Side chain swaps in a nanobody designed against a roadblock-type dynein light chain

The target, dynein light chain roadblock-type 2-like from Tachyglossus aculeatus: MTARTLRRLWFHRRVVGVMVISADGTPIKKNLLYPATVQYAKHLHHLIELAQYAVKEFNPQDALNLLRIATEKYEILVIPAKEYLLVVLQDPYD

The starting nanobody: EVQLVESGGGLVQPGGSLRLSCTTSTSISSFLFMGWYRQAPGKQRELVASIFRGGNTVYADSMKGRFTISRDNARNTVFLEMNNLTTEDTAVYYCNAFTVEDEDSFEDYWGQGTQVTVSS

Predicted starting complex, target first:
């Protein structure tokens, strides 16, 4: 995903939290406070791995750019990068 | 090179107030967020408060209502107003700034820290 795409996502909705997860699923930057944040990082890491695997199974020449999870309270954007996962929480209604 | 300089720490009595400042060498609008973390002896560093580029703020539950984060973009400065302090607020307070340059890298900047001591 390009920096231009990230900027469009940010400007469209209010960001209310950010987390950076290392390649091994360990949170290395947290700018939100929720209980079990370590568990969230592990769960999101597993989820993105499965999504990447599914994308590769469908087409080995393809790659996952973005996983978007919509909840009643917010949207969770999981953006795979080369050496980390960027997790962004957005307010759905701003 | 980005530099963050904290000031405003010190000794204060319980129930007292302090205002921390963090001045950056670059425009604070270049960061996704800036914020304050703290670390008490023998404990892990924890988030206190953050302010995002769009102006929205996040607070740790234990600081809610007592602490206020704000910014002055013209002076490249972020503030933490701390009120009704208790001995449990004693810690080194660190300024933090974070940005994502592209999908392959992020930048995570820290200040040197400023000591806050709450003691009667």
């Amino acid at each position: 995903m390009t920096a231009r795409t990230l900027r469009r996502l940010w400007f469209h909705r209010r960001v209310v939290g950010v987390m950076v997860i290392s390649a091994d699923g360990t949170p290395i930057k947290k700018n939100l406070l929720y209980p079990a944040t370590v568990q969230y990082a592990k769960h999101l890491h597993h989820l993105i791995e499965l999504a990447q695997y599914a994308v590769k199974e469908f087409n080995p020449q393809d790659a996952l750019n973005l996983l978007r999870i919509a909840t009643e309270k917010y949207e969770i954007l999981v953006i795979p990068a080369k050496e980390y996962l960027l997790v962004v929480l957005q307010d759905p209604y701003d | 090179e980005v530099q963050l300089v904290e000031s405003g720490g010190g000794l204060v009595q319980p129930g007292g107030s302090l205002r921390l400042s963090c001045t950056t060498s670059t425009s604070i609008s270049s960061f996704l967020f800036m914020g304050w973390y703290r670390q008490a002896p023998g404990k892990q560093r924890e988030l206190v408060a953050s302010i995002f580029r769009g102006g929205n703020t996040v607070y740790a539950d234990s600081m809610k209502g007592r602490f206020t984060i704000s910014r002055d973009n013209a002076r490249n400065t972020v503030f933490l107003e701390m009120n009704n302090l208790t001995t449990e607020d004693t810690a080194v307070y660190y300024c933090n700034a974070f940005t994502v340059e592209d999908e392959d890298s992020f930048e995570d900047y820290w200040g040197q820290g400023t000591q806050v001591t709450v003691s009667s």

The site spans the target's N-terminal helix (R7, W10), the loop after it (R14, V15), and strands bearing hydrophobic residues (V18, V20, Y84, L86) beside polar ones (K29, N31). Numbering is sequential along each chain, with no antibody scheme. Every structure and every effect on binding here is a computational judgment of a modelled interface, not a measurement. Swaps are always in the binder, and each variant is built on the working design, meaning the best so far.

The first variant is V100T in CDR3, where valine packs against target W10. With the starting design as the baseline, predicted affinity stays about level, so valine is kept. Threonine contacts target Y84 instead, perhaps trading one modest contact for another.

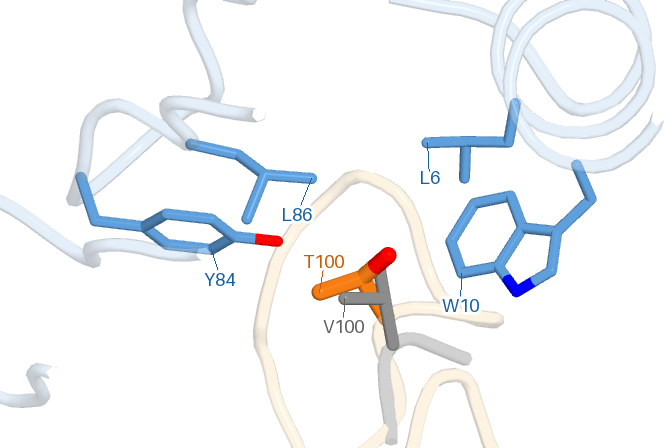
V100T near target L6, W10, Y84 and L86, with the old side chain in gray, the new one in orange and target residues in blue. Throughout, dashed lines are the polar contacts of just the one model drawn; the text goes by what most predictions agree on, which may be fewer bonds.

F98Y alters a CDR3 ring that rests on target V20 and K29. Once it is introduced, the nanobody is predicted to bind more weakly. No reliable pose emerges, but the only addition is a hydroxyl, which may be costly to bury there.

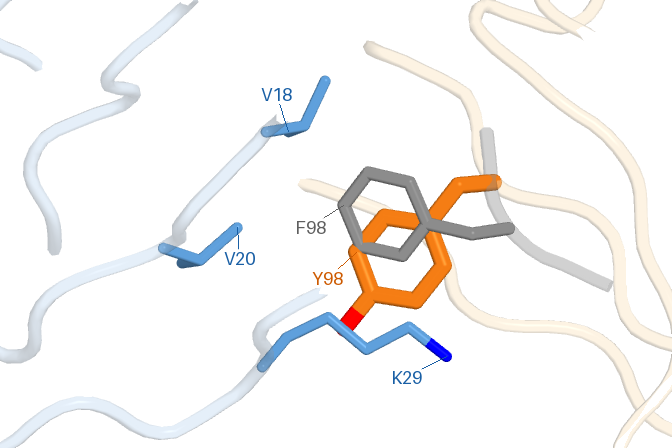
F98Y with target V18, V20 and K29.

R53W/F98Q replaces that same ring along with a CDR2 arginine that grazes target W10 and F11. Carrying both swaps, the binder forms a weaker modelled interaction than the working design. Its placement is uncertain. Losing the ring's hydrophobic packing is a plausible cause, though the tryptophan could also contribute.

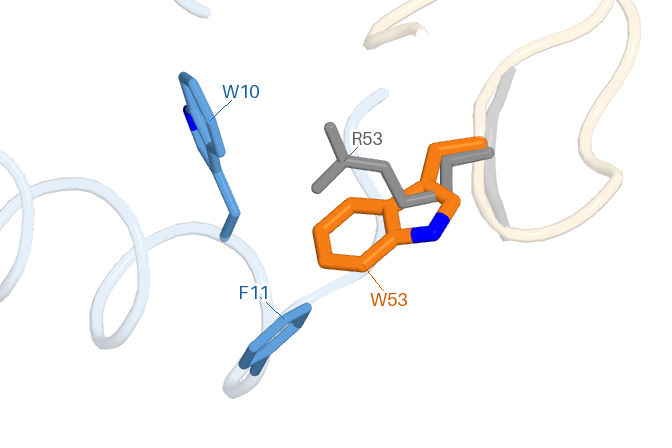
R53W, laid onto the earlier design's pose, beside target W10 and F11.

S105A/D108M changes two CDR3 residues: S105 makes a backbone hydrogen bond to target Y84, and D108 forms a salt bridge with target K29. Against the working design, the pair lowers predicted affinity. The model cannot settle on a pose. Alanine could keep a backbone bond, whereas methionine cannot pair with a charge, so I suspect position 108.

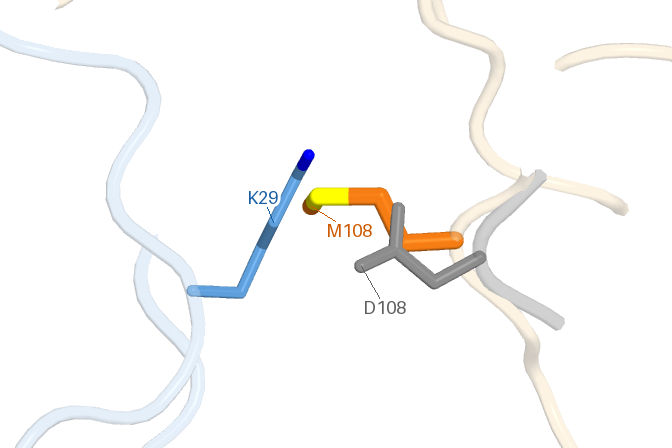
D108M, laid onto the earlier design's pose, beside target K29.

E101D/D108R shortens a CDR3 glutamate that only brushes target A3 and reverses the charge facing target K29. With these in place, the binder is expected to be weaker. There is no dependable structure to inspect, although arginine beside lysine would probably turn attraction into repulsion.

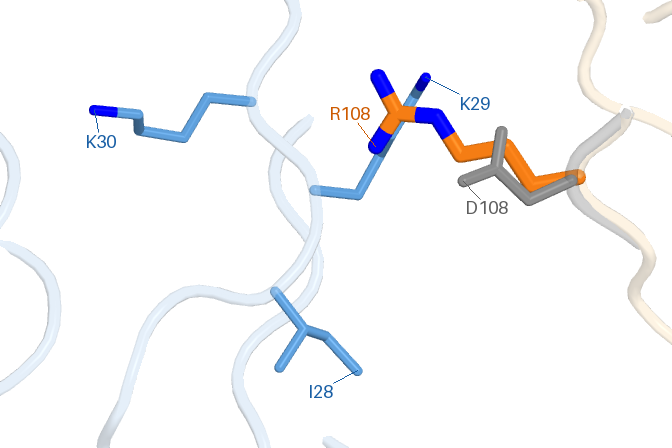
D108R, laid onto the earlier design's pose, with target I28, K29 and K30.

V100W/S105L enlarges the valine on target W10 and the serine whose backbone bonds to target Y84. The computed interaction roughly matches that of the working design, which stays as it is. W100 packs on target R7, I79 and L86 and hydrogen-bonds to R7 and Y84, while L105 keeps the backbone bond. Binder L32 loses target W10, however, so gains and losses may cancel.

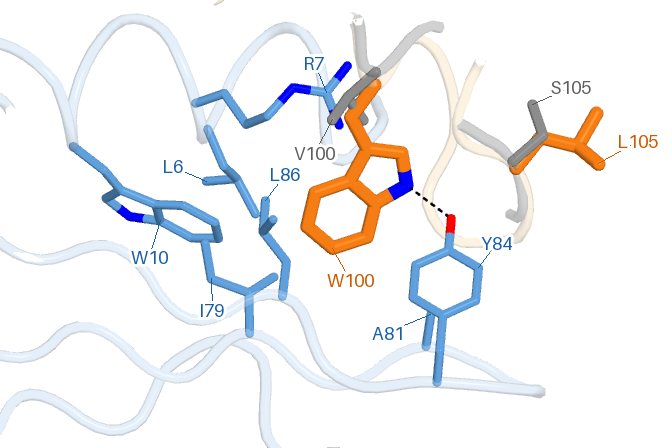
V100W/S105L among target L6, R7, W10, I79, A81, Y84 and L86.

N56Y/F98T removes the ring on target V20 and K29, plus a CDR2 asparagine that packs on target R14 and hydrogen-bonds to the V15 backbone. Relative to the working design, predicted affinity falls. The pose is too uncertain to read, but threonine would fill little of the space the ring leaves.

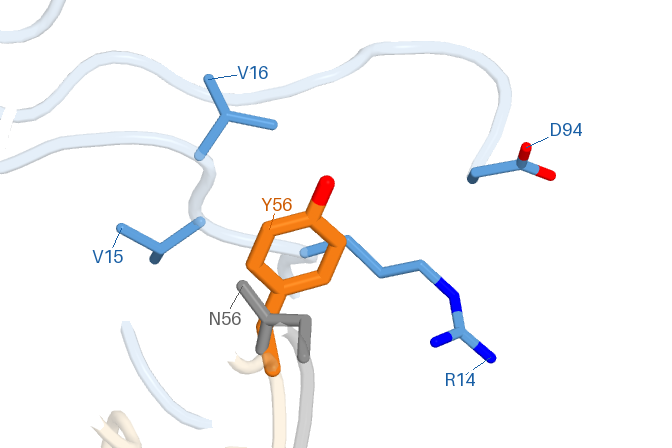
N56Y with target R14, V15, V16 and D94.

F52S acts on a CDR2 phenylalanine lying across target V15, V16 and G17. Once serine is in, the model calls the nanobody a weaker binder. It offers no trustworthy pose. Glycine leaves the target's backbone open for a flat ring to cover, and serine is probably too small and polar for that job.

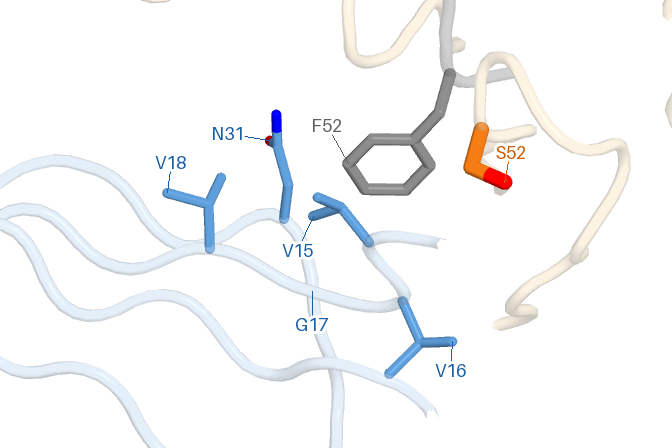
F52S with target V15, V16, G17, V18 and N31.

N56Y/D108N changes the asparagine at target R14 and V15 and neutralizes the partner of target K29. Carrying these, the binder has a weaker predicted interaction than the working design. The geometry is unresolved. Asparagine keeps aspartate's shape, which hints that charge matters, but the tyrosine may be responsible too.

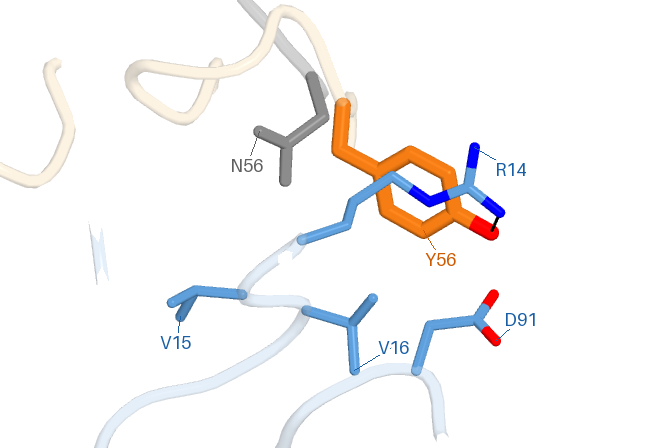
N56Y with target R14, V15, V16 and D91.

F52G/N56E replaces two CDR2 residues that together cover target R14 through G17. Taking the working design as the baseline, computed affinity drops. No convincing pose is found. Glutamate might suit R14, but stripping away the ring likely costs packing, as with F52S.

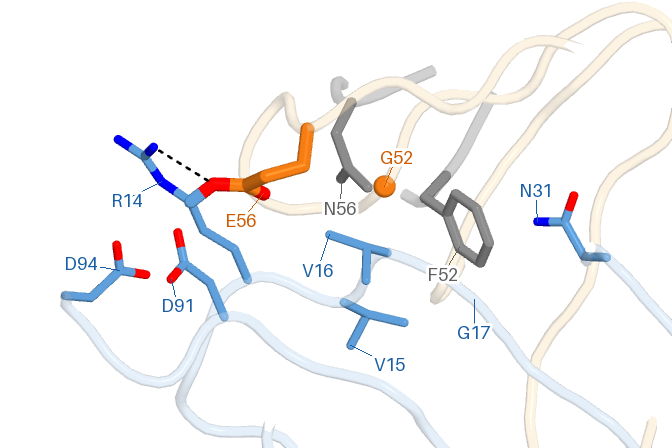
F52G/N56E with target R14, V15, V16, G17, N31, D91 and D94.

F98Y/D108E slightly extends two side chains that meet target K29. With both introduced, the binder is predicted to be weaker. Its position is again poorly defined. F98Y is unfavorable alone, so this says little about whether glutamate can replace aspartate.

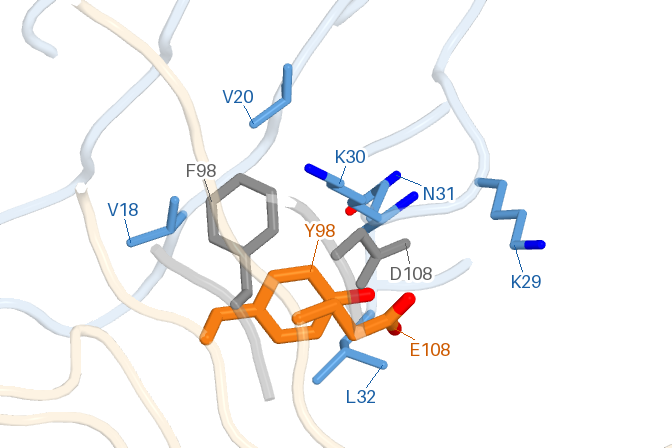
F98Y/D108E with target V18, V20, K29, K30, N31 and L32.

V58S swaps a CDR2 valine that makes only glancing contact with target V16. Carrying it, the binder forms a far stronger predicted interaction, and this becomes the working design. The pose shifts: S58 packs on target L33, framework Y37 hydrogen-bonds to target K29 and N31, and F52 reaches target L32. Binder L32 lets go of target W10, and F106 of target I28. The smaller side chain may let the whole face settle differently, with much of the benefit arising away from the swap.

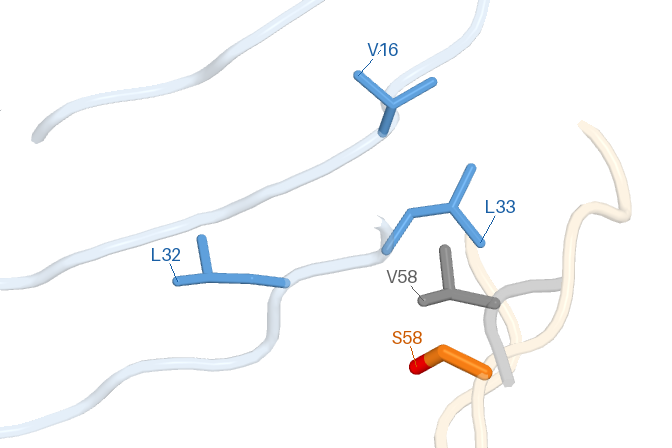
V58S with target V16, L32 and L33.

L32F enlarges a CDR1 leucine that now packs on target F11 and V18. Measured against the new working design in the model, it lowers predicted affinity sharply. The ring reaches target L6, W10 and V18, but the pose moves again. Y37 loses its bond to target K29 and F52 loses target N31 and L32, while some starting contacts return. The extra bulk seems to push the binder out of its improved position.

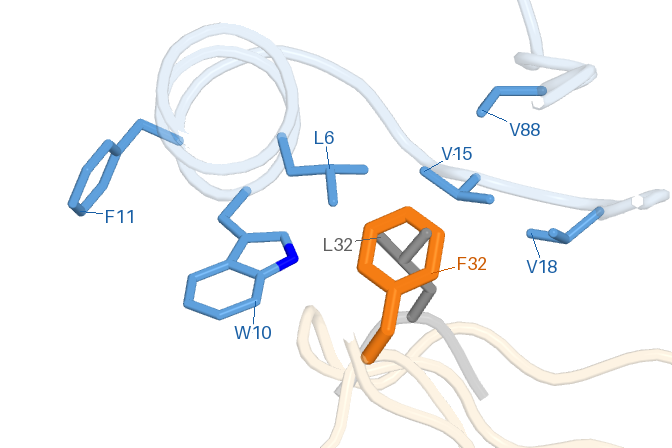
L32F with target L6, W10, F11, V15, V18 and V88.

S58G/F98W changes the serine on target L33 and the ring now nestled among target V18, V20, K29 and L86. Once they are introduced, the binder is expected to be much weaker. No pose can be trusted. Tryptophan may overfill that space, though the glycine's share is unknown.

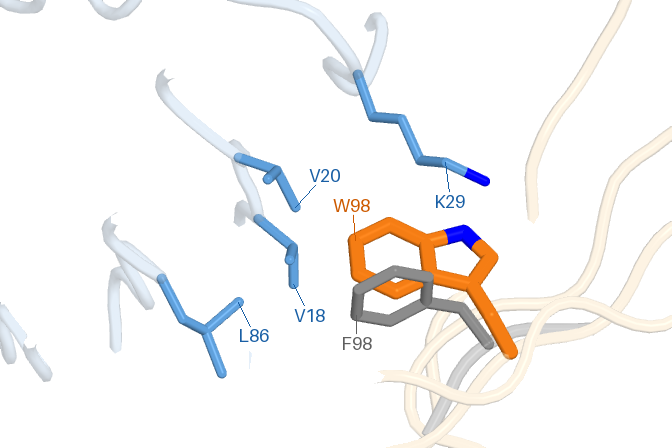
F98W with target V18, V20, K29 and L86.

D104S removes a CDR3 aspartate that, in the current pose, forms a salt bridge with target R7. The variant's modelled interaction is on a par with the working design's, and the swap is not kept. S104 makes a backbone hydrogen bond to target Y84, binder S30 and T99 pick up bonds to R7, and R53 gains one to the target V15 backbone. This salt bridge appears replaceable.

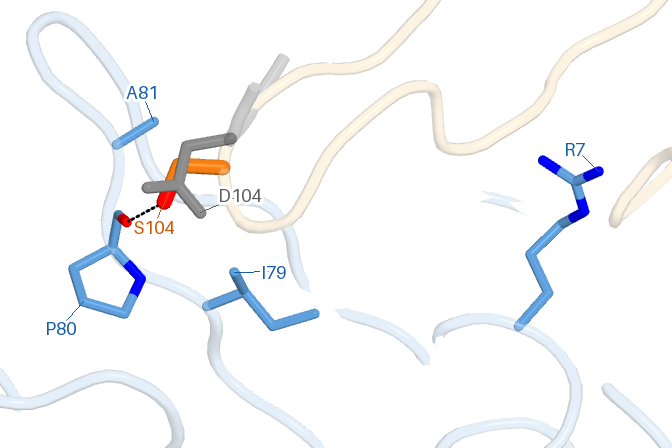
D104S with target R7, I79, P80 and A81.

N56V/D104P replaces that aspartate along with the asparagine, which now rests on target L33. With the working design as the baseline, predicted affinity rises, and both swaps are carried forward. V56 packs on target R14 and L33, and P104 on target I79 and A81. R53 gains a backbone bond to target V15, while Y37 loses its bond to target N31. Both new residues offer nonpolar surface and proline may steady the loop, but their effects cannot be separated.

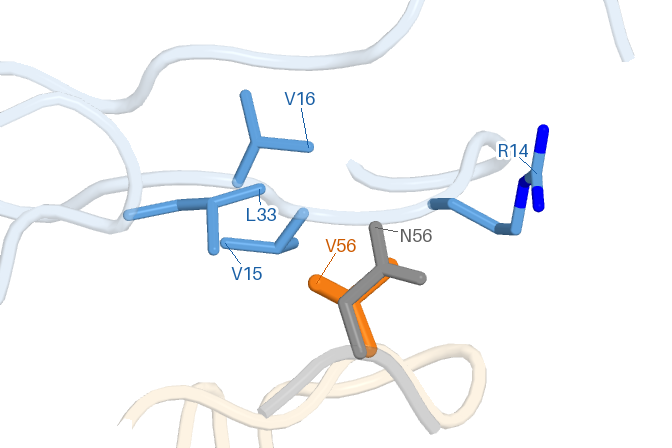
N56V with target R14, V15, V16 and L33.

F33T/F52V shrinks two rings: CDR1 F33 on target V18, K29 and N31, and F52 on target V15 through G17, N31 and L32. With these in, the nanobody becomes a much weaker binder in the prediction. T33 keeps only V18, V52 loses G17 and L32, and the target V15 backbone bond passes from R53 to G54. These short, branched side chains probably leave too much of the target's strands uncovered.

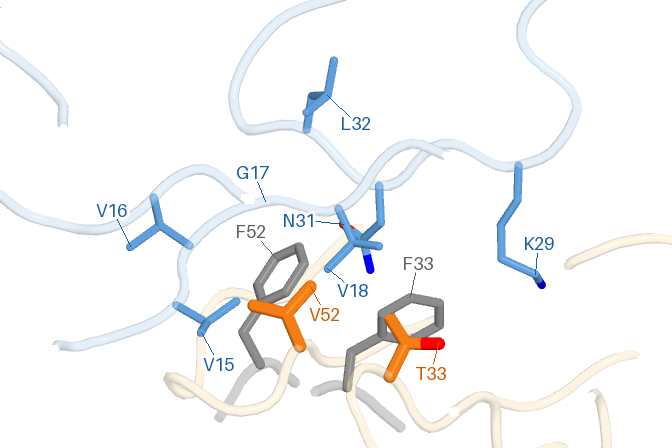
F33T/F52V with target V15, V16, G17, V18, K29, N31 and L32.

D108Y changes the salt bridge partner of target K29 on its own. Carrying it, the binder forms a far weaker computed interaction than the working design. Tyrosine still packs on K29, but the charge pair is gone, and binder F33 and F98 both lose contact with that lysine. The aspartate may hold K29 in place for its neighbors, although added bulk could also disturb them.

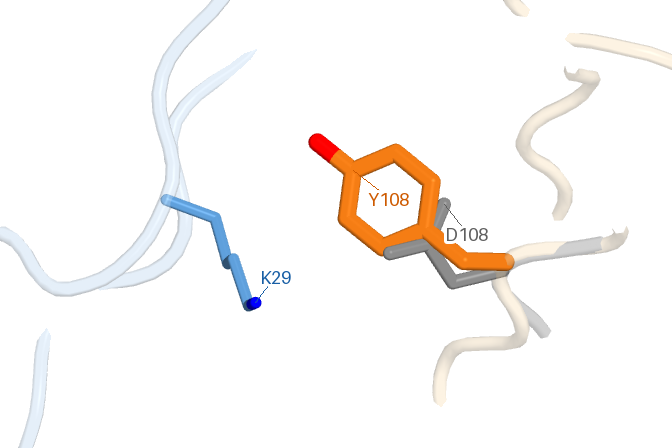
D108Y beside target K29.

F33L/R53A trims the ring on target V18, K29 and N31, and an arginine that packs on target V15 and bonds to the backbones of F11 and V15. Against the working design, the pair raises predicted affinity, and both swaps are kept. Binder L33 retains V18 and N31, and A53 retains the V15 bond, which needs only main-chain atoms. Binder L32 moves from target F11 to W10 and V15, and Y37 regains target N31. Less bulk may allow a closer fit, though neither swap is tested alone.

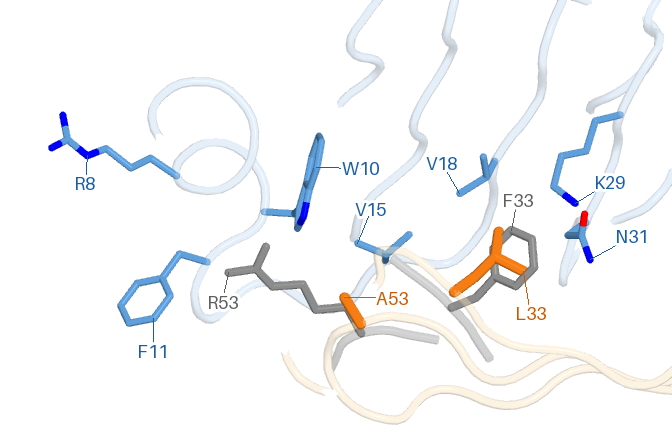
F33L/R53A with target R8, W10, F11, V15, V18, K29 and N31.

That makes the best design overall F33L/R53A/N56V/V58S/D104P, with a confidently modelled interface and far better predicted binding than the start.

Its sequence: EVQLVESGGGLVQPGGSLRLSCTTSTSISSFLLMGWYRQAPGKQRELVASIFAGGVTSYADSMKGRFTISRDNARNTVFLEMNNLTTEDTAVYYCNAFTVEDEPSFEDYWGQGTQVTVSS

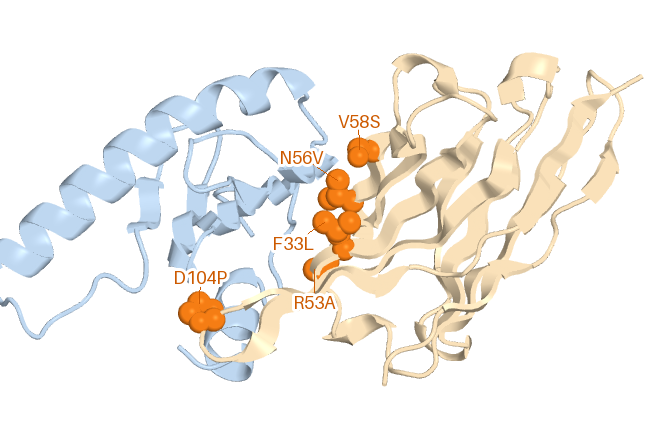
The whole final complex, with the target in pale blue, the binder in pale orange and side chains that differ from the start as orange spheres.

For this target, the predictions favor well-fitted hydrophobic packing beside a polar network. Keep phenylalanine at binder 52, over target V15 to V18, and at 98, against target V18, V20, K29 and L86. Keep aspartate at 108 for target K29, with binder Y37, S50 and N96 supplying hydrogen bonds to K29 and N31. Leucine suits binder 32, and serine at 58 gives the clearest predicted gain from a single swap. Leucine at 33 with alanine at 53, and valine at 56 with proline at 104, are favored as pairs. Position 100 is tolerant, and the salt bridge to target R7 looks optional. The predictions argue against shrinking F52, adding a hydroxyl to F98, putting a ring at 32, or giving up the negative charge that faces target K29.